# Mutations in an antibody Fv against a bacterial target

The target was a bacterial protein annotated as "RNA signal recognition particle 4.5S RNA".

Target sequence: MYIQGFLLAVPEDKKAAYAEVAMRAGHKFREYGVTEIVEAWEDDVQDGKVTDFRMATKAEAGEKIVFSWMIWPDKATAEAAHAKMEGDPFWDMDAMPFDGVRMMWGGFTPLVTMGRD

Starting Fv, numbered sequentially along each chain: VH: DVQLQESGPSLVKPSQTLSLTCSVTGDSVSSRVWSWIRKFPGNRLEYMGYVLNTGNTGYNPSLKSRISITRDTSKNQYYLDLNSVTTEDTATYYCANVYRNYWGQGTLVTVSA VL: DIVLTQSPATLSVTPGNSVSLSCRASQSVYDFLHWYQQKSHESPRLLIKYATTLHSGIPSRFSGSGSGTDFTLSINSVETEDFGMYFCQQDFTEIITFGGGTKLEIK

Co-folded model of the target and the binder:
Amino acid sequence: MYIQGFLLAVPEDKKAAYAEVAMRAGHKFREYGVTEIVEAWEDDVQDGKVTDFRMATKAEAGEKIVFSWMIWPDKATAEAAHAKMEGDPFWDMDAMPFDGVRMMWGGFTPLVTMGRD
Amino acid sequence: DVQLQESGPSLVKPSQTLSLTCSVTGDSVSSRVWSWIRKFPGNRLEYMGYVLNTGNTGYNPSLKSRISITRDTSKNQYYLDLNSVTTEDTATYYCANVYRNYWGQGTLVTVSA
Amino acid sequence: DIVLTQSPATLSVTPGNSVSLSCRASQSVYDFLHWYQQKSHESPRLLIKYATTLHSGIPSRFSGSGSGTDFTLSINSVETEDFGMYFCQQDFTEIITFGGGTKLEIK
């Protein structure tokens, strides 16, 4: 199991546009072999003294936090998917509904796992 | 405003190479996906292939060994080469970016002895 | 290699009547299905993107529906300028494919 995480700020009036792009991207990632995708929209994001989700993303007024992850069967599949993205003309999309420069992402190996119930 | 214009021969002999140029204005050849599409006399459309903003290409399997798509970023042009043509390659050829709805006017190429 | 099958091949209609054109995909393309009109000696004109979204500048008498494998283009109250070829096109796969087309002609 290999995990890719994403954290970004999306203008609230772009929520529907983000969901449409995320859905189409999700179908492509399913073809590339992803096992789970979650795109989570801010509900109750707490303010911190030293840091918080809003500070980390440099969220601007009117933006909401999106916390997302993809679970792959293994790192090799995730790396192969990245190569497939570079060869897929679908990703020649204009006008992302968020500022991609402020998006952060990374890959993670599981430390502890428990099942969904 | 983005404009695409096909240019090249209107007549090509069988067994020769069909070579077409697409001139792009209003956008960069190096920052987009660019494609060739053809329409046969019976109104059938066929996607021939593409070149990515990275320079990587993808070709329709039906044309695999005969097709080459290249670009020249200094001229802001991209090209189609189709080798070993037959009369079945007679078609109107379009340059396009289908994802952004950019289409050239099309150029009819007849393959005839 | 996703095959798009359009039916009928030809559709004769009196102006003012409504019509529906069918496109069936050999496997799911989700909503990655688009509709074009093409008149003689013209480039394809995008009508509907992502199965249901009307393209900017297209008259509201055009509409699209469906998802997965079965898609429909509807034209409410056909006008004389609507006669021509109609194509569906999928871009879910790396190599785009088109349907065989439906010819809309005057009855």

Every structure and effect on binding described here was predicted by a model, and none was measured.

## Heavy Val33 to Tyr

Heavy Val33 to Tyr, in CDR-H1, scored about level with the template (the best design so far) and was not kept. Valine had packed against target Pro89 and Asp92, with a backbone hydrogen bond to the latter. Tyrosine retained only Pro89, and heavy Asn97 also lost its bond to Asp92, yet these losses carried no evident cost.

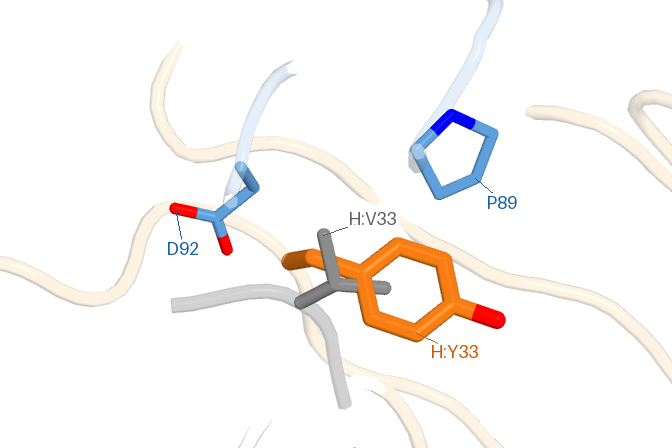
Heavy Val33 to Tyr beside target Pro89 and Asp92, with the old side chain gray, the new one orange and target residues blue. In every panel, a dashed line is a polar contact in that particular model; the discussion ignores those that don't recur across predictions.

## Light Phe92 to Lys

Light Phe92 to Lys, in CDR-L3, was predicted to impair binding severely. Phenylalanine had lain against His27, Lys28 and Glu31 on a target helix, while the mutant could not be placed reliably. A flexible, charged chain was probably a poor substitute for a flat ring.

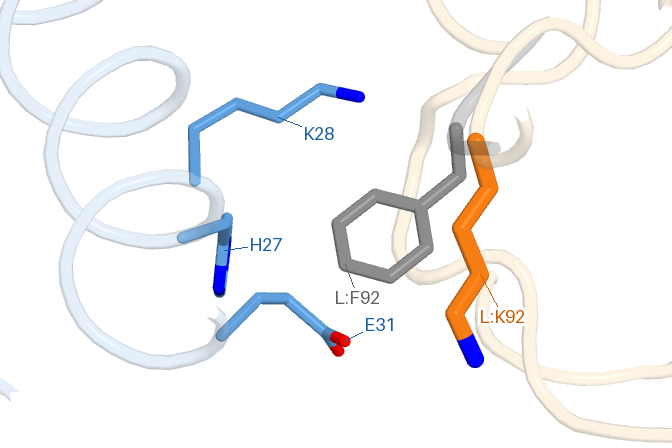
Light Phe92 to Lys with target His27, Lys28 and Glu31.

## Light Asp91 to Ser and Glu94 to Lys

Light Asp91 to Ser with Glu94 to Lys, both in CDR-L3, ranked far better and became the template. Position 91 made no stable target contact with either residue. Lys94 kept the glutamate's contact with target Pro89 and added Asp88. Shedding negative charge near this acidic loop plausibly helped, although neither mutation was tested alone.

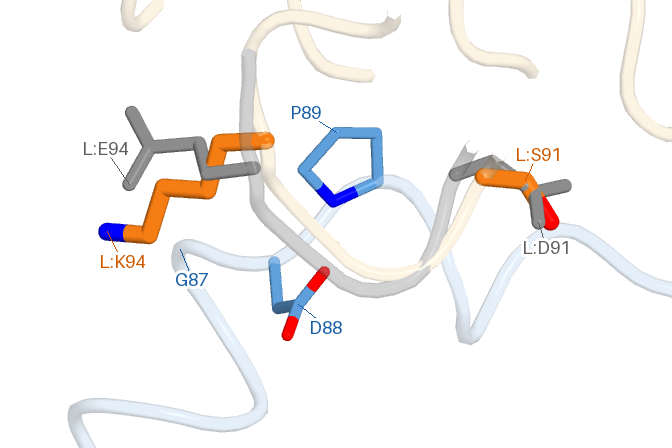
Light Glu94 to Lys and Asp91 to Ser with target Gly87, Asp88 and Pro89.

## Heavy Leu52 to Glu and Arg100 to Ile

Heavy Leu52 to Glu with Arg100 to Ile scored far below the template. Leu52, in CDR-H2, had covered target Gly87 and Pro89. Arg100, in CDR-H3, had formed a salt bridge with target Asp92 and a hydrogen bond to the Met93 backbone. No dependable binding geometry emerged, perhaps because the pair made the binder more negative opposite an acidic surface.

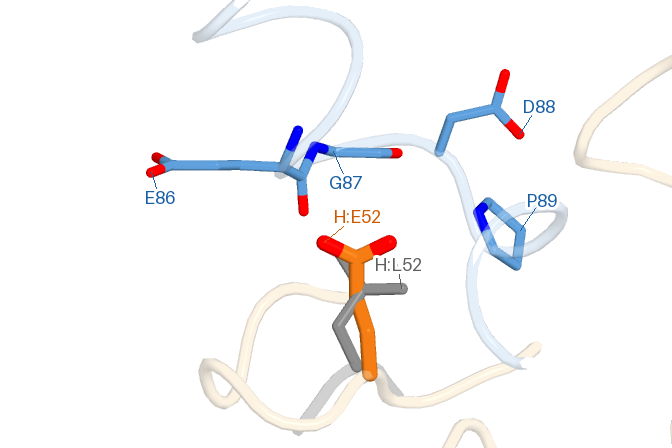
Heavy Leu52 to Glu, laid onto the earlier design's pose, with target Glu86, Gly87, Asp88 and Pro89.

## Heavy Arg100 to Asn

Heavy Arg100 to Asn alone was greatly inferior by the score. The bonds to target Asp92 and Met93 disappeared, asparagine found no lasting partner, and the binder shifted on the target. The arginine's reach and charge apparently helped to anchor this template.

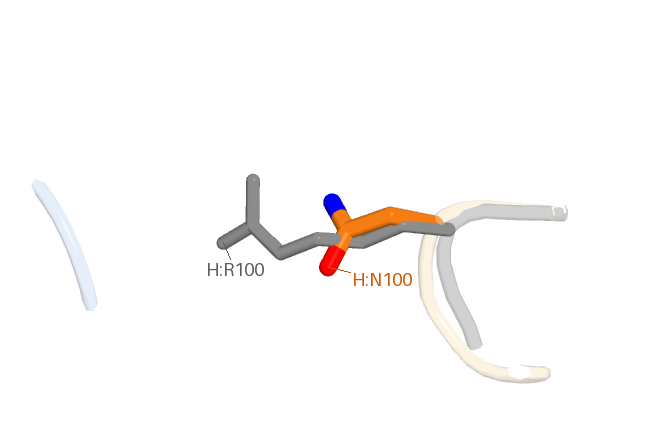
Heavy Arg100 to Asn, with the old binder laid onto the new pose and no target residue near enough to draw.

## Light Ile96 to Leu

Light Ile96 to Leu, in CDR-L3, left the ranking essentially unchanged and was set aside. Neither isomer steadily touched the target, and light Phe32 lost its packing on target Lys28 without apparent penalty.

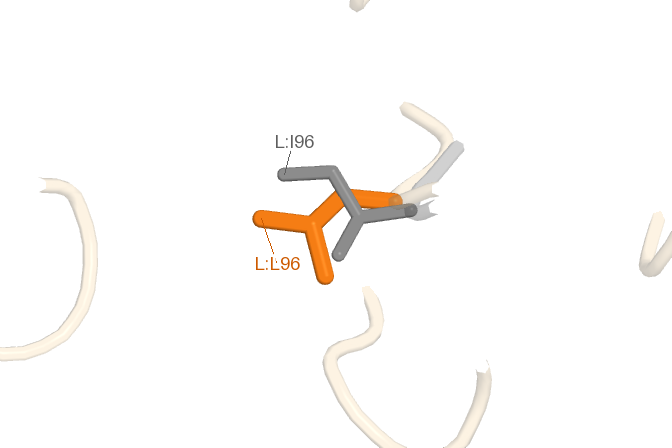
Light Ile96 to Leu, with no target residue near enough to draw.

## Heavy Asn53 to Lys and light Phe92 to Trp

Heavy Asn53 to Lys with light Phe92 to Trp was predicted to improve binding, and both were carried forward. Position 53, in CDR-H2, had no persistent contact before or after. Trp92 preserved the packing on target His27, Lys28 and Glu31 and the backbone hydrogen bond to Lys28. Either its broader ring or the added positive charge could have contributed.

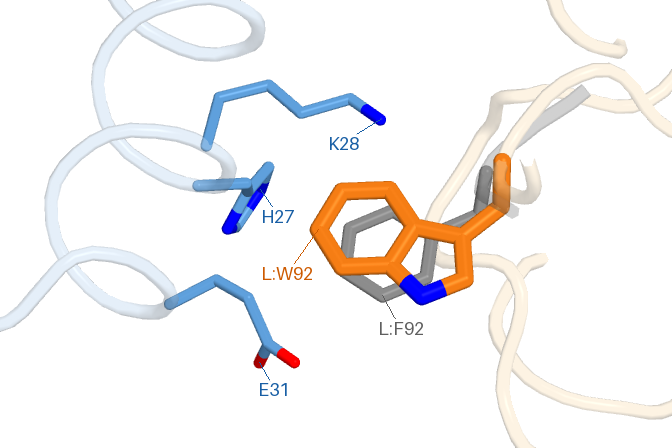
Light Phe92 to Trp with target His27, Lys28 and Glu31.

## Heavy Val33 to Ile and light Trp92 to Ser

Heavy Val33 to Ile with light Trp92 to Ser ranked much worse. Isoleucine reproduced the valine's contacts, whereas serine only grazed target Lys28 and Glu31, losing His27 and the backbone bond. The missing ring was the likelier cause, though it was not isolated.

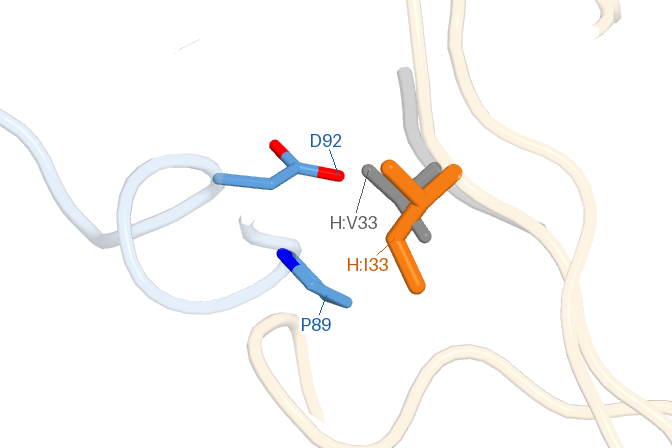
Heavy Val33 to Ile with target Pro89 and Asp92.

## Heavy Tyr99 to Trp and light Tyr30 to Ala

Heavy Tyr99 to Trp with light Tyr30 to Ala fell far below the template's score. Trp99, in CDR-H3, still met target Pro89 and Phe90, and Ala30, in CDR-L1, still met His27. However, light Trp92 lost its packing on target Lys28 and Glu31, suggesting that one or both mutations disturbed the fit along the helix.

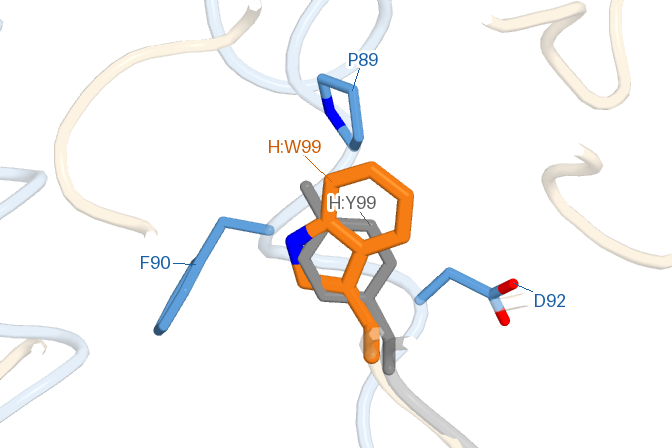
Heavy Tyr99 to Trp with target Pro89, Phe90 and Asp92.

## Heavy Tyr50 to Leu

Heavy Tyr50 to Leu, in CDR-H2, made no appreciable difference to the score and was not adopted. Both residues packed against target Pro89, so an aliphatic side chain seemed sufficient here.

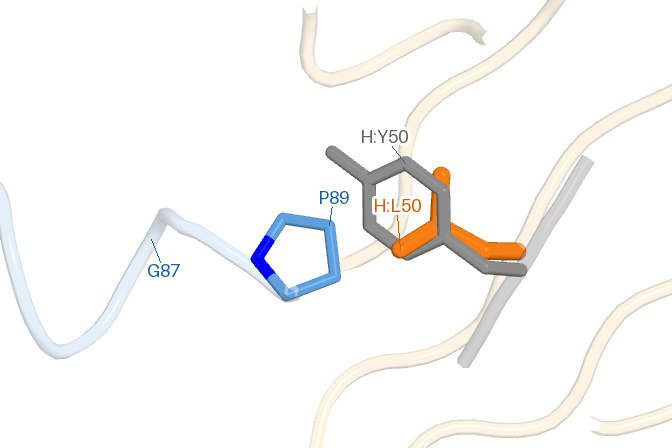
Heavy Tyr50 to Leu with target Gly87 and Pro89.

## Heavy Arg100 to Ile and light Asp31 to Leu

Heavy Arg100 to Ile with light Asp31 to Leu ranked alongside the template, which was retained. Both original salt bridges, to target Asp92 and Arg24 respectively, were lost. Ile100 rested on target Asp94, and Leu31, in CDR-L1, merely brushed Arg24 and His27. Heavy Arg32 took over the bonds to target Asp92 and the Met93 backbone, which may explain why losing Arg100 was tolerated this time.

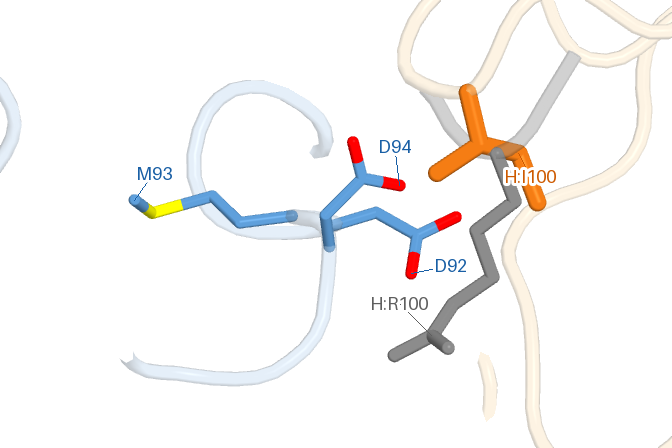
Heavy Arg100 to Ile with target Asp92, Met93 and Asp94.

## Heavy Arg32 to Lys and light Trp92 to Leu

Heavy Arg32 to Lys with light Trp92 to Leu was inferior by the score. Lys32, in CDR-H1, packed on target Asp92 as arginine had. Leu92 kept the backbone bond to target Lys28 but none of the packing on the helix, suggesting that hydrophobicity alone could not replace the ring.

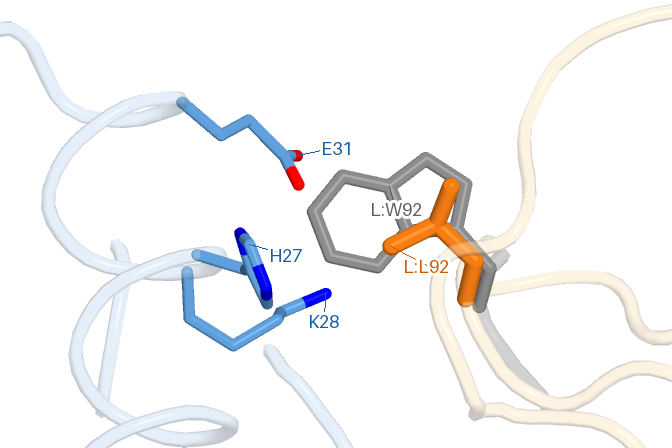
Light Trp92 to Leu with target His27, Lys28 and Glu31.

## Heavy Val33 to Met and light Asp31 to Lys

Heavy Val33 to Met with light Asp31 to Lys was predicted to impair binding. Methionine kept the packing on target Pro89 and Asp92 but lost the backbone bond, a loss tolerated with tyrosine. Lys31 gave up the salt bridge to target Arg24 and made no stable contact, so repulsion between like charges was a plausible cause.

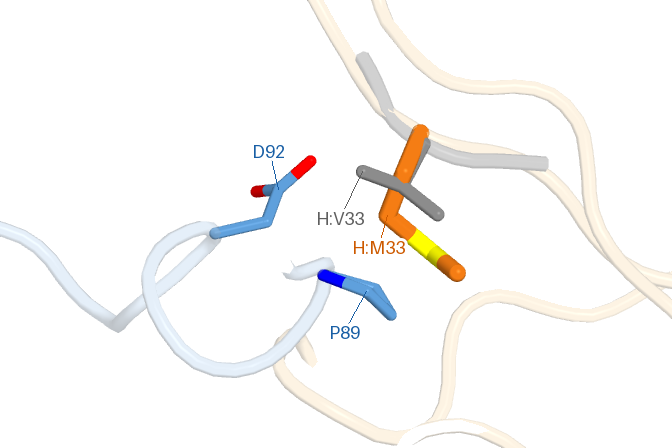
Heavy Val33 to Met with target Pro89 and Asp92.

## Heavy Arg32 to Lys and light Phe32 to Gln

Heavy Arg32 to Lys with light Phe32 to Gln scored much like the template and did not replace it. Lys32 scarcely reached target Asp92. In CDR-L1, phenylalanine had touched target Arg24, His27 and Phe90, and glutamine kept only Phe90. Light Trp92 gained a contact with Phe90 as heavy Tyr99 lost one, possibly balancing the changes.

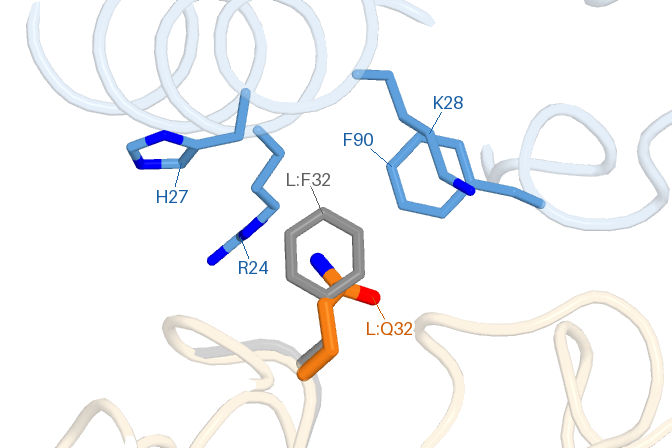
Light Phe32 to Gln with target Arg24, His27, Lys28 and Phe90.

## Light Phe32 to Val

Light Phe32 to Val scored above the template and succeeded it. Valine relinquished target His27 but kept Arg24 and Phe90. Light Trp92 again reached target Phe90, light Lys94 regained Asp88, and heavy Tyr99 replaced heavy Arg32 against Asp92. The smaller side chain may have let its neighbours settle closer while preserving more packing than glutamine had.

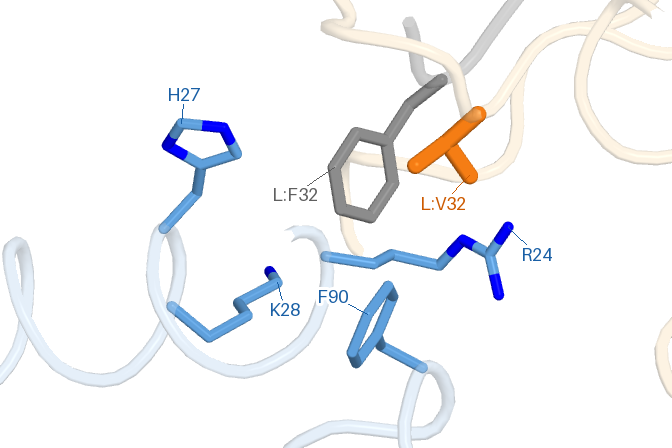
Light Phe32 to Val with target Arg24, His27, Lys28 and Phe90.

## Light Tyr30 to Phe

Light Tyr30 to Phe was predicted to leave binding about the same and was not retained. Either ring packed on target His27, so the hydroxyl appeared dispensable.

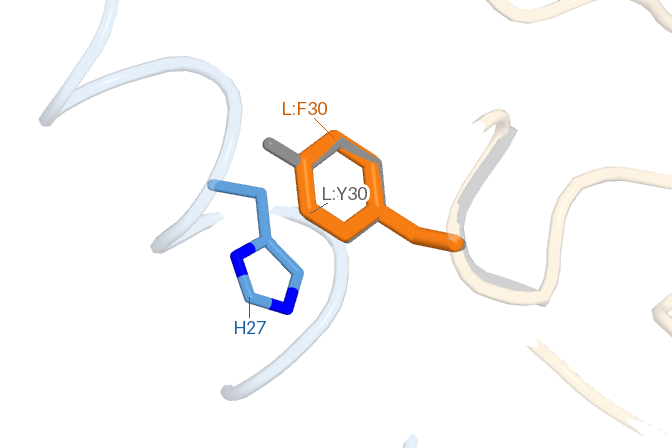
Light Tyr30 to Phe with target His27.

## Heavy Tyr50 to Leu and light Asp31 to Asn

Heavy Tyr50 to Leu with light Asp31 to Asn ranked far worse. Leu50 still met target Pro89. Asn31 traded the Arg24 salt bridge for simple packing and a hydrogen bond to target Glu20, while light Lys94 lost target Asp88. Since Leu50 had been neutral on an earlier template, the lost charge was the stronger suspect, although Leu31 had been tolerated in another combination.

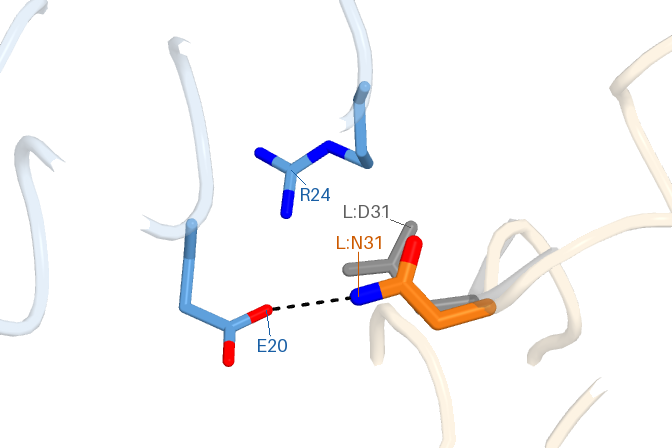
Light Asp31 to Asn with target Glu20 and Arg24.

## Light Tyr30 to Ser and Lys94 to Tyr

Light Tyr30 to Ser with Lys94 to Tyr was predicted to impair binding greatly. Serine made only marginal contact with target His27. Tyr94 kept target Asp88 but lost Pro89 and removed a positive charge beside the acidic loop. Either change could have been responsible.

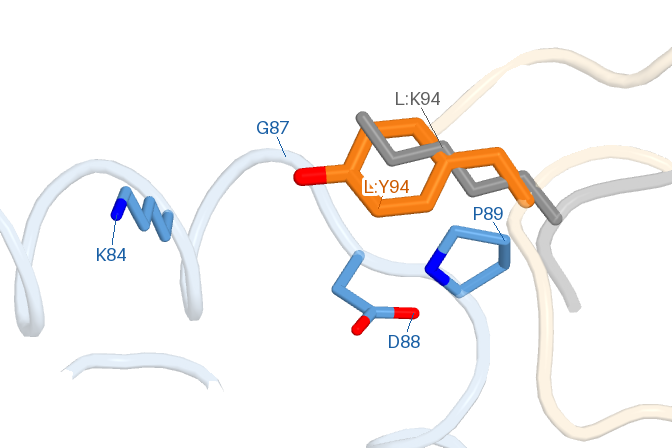
Light Lys94 to Tyr with target Lys84, Gly87, Asp88 and Pro89.

## The final design

The best design arose from the light Phe32 to Val mutant and also carried heavy Lys53 and light Ser91, Trp92 and Lys94. It ranked far above the start, with a confidently predicted interface.

Final sequence: VH: DVQLQESGPSLVKPSQTLSLTCSVTGDSVSSRVWSWIRKFPGNRLEYMGYVLKTGNTGYNPSLKSRISITRDTSKNQYYLDLNSVTTEDTATYYCANVYRNYWGQGTLVTVSA VL: DIVLTQSPATLSVTPGNSVSLSCRASQSVYDVLHWYQQKSHESPRLLIKYATTLHSGIPSRFSGSGSGTDFTLSINSVETEDFGMYFCQQSWTKIITFGGGTKLEIK

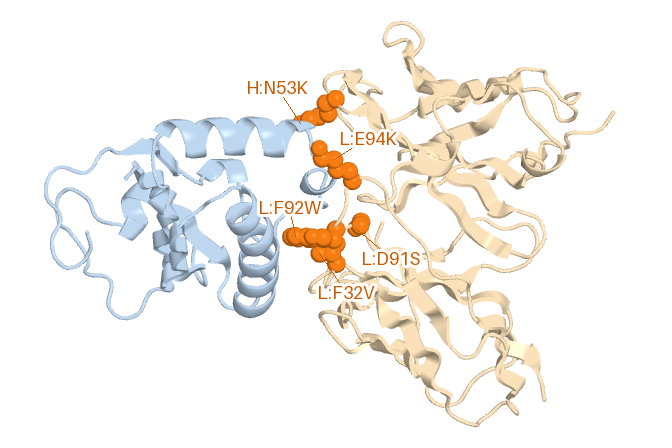
The final complex, with the target pale blue, the binder pale orange and the mutated side chains as orange spheres.

## What the target wants from a binder

Along the target helix, the predictions favored a large aromatic residue at light 92 against His27, Lys28 and Glu31, and a compact valine at light 32 against Arg24 and Phe90. The better designs also kept a ring at light 30 against His27 and an aspartate at light 31 paired with Arg24.

Around target Pro89, they favored hydrophobic packing from heavy Val33, Leu52, Tyr99 and either tyrosine or leucine at heavy 50. The surrounding acidic residues suited positive partners: light Lys94 by Asp88, heavy Arg100 at Asp92, and the untested light framework residue Lys49 at Asp94.

The predictions argued against non-aromatic residues at light 92 and against leaving target Asp92 without an arginine partner. With less certainty, because these mutations came in pairs, they also disfavored small residues at light 30, lysine or asparagine at light 31, and acidic side chains at heavy 52 or light 94.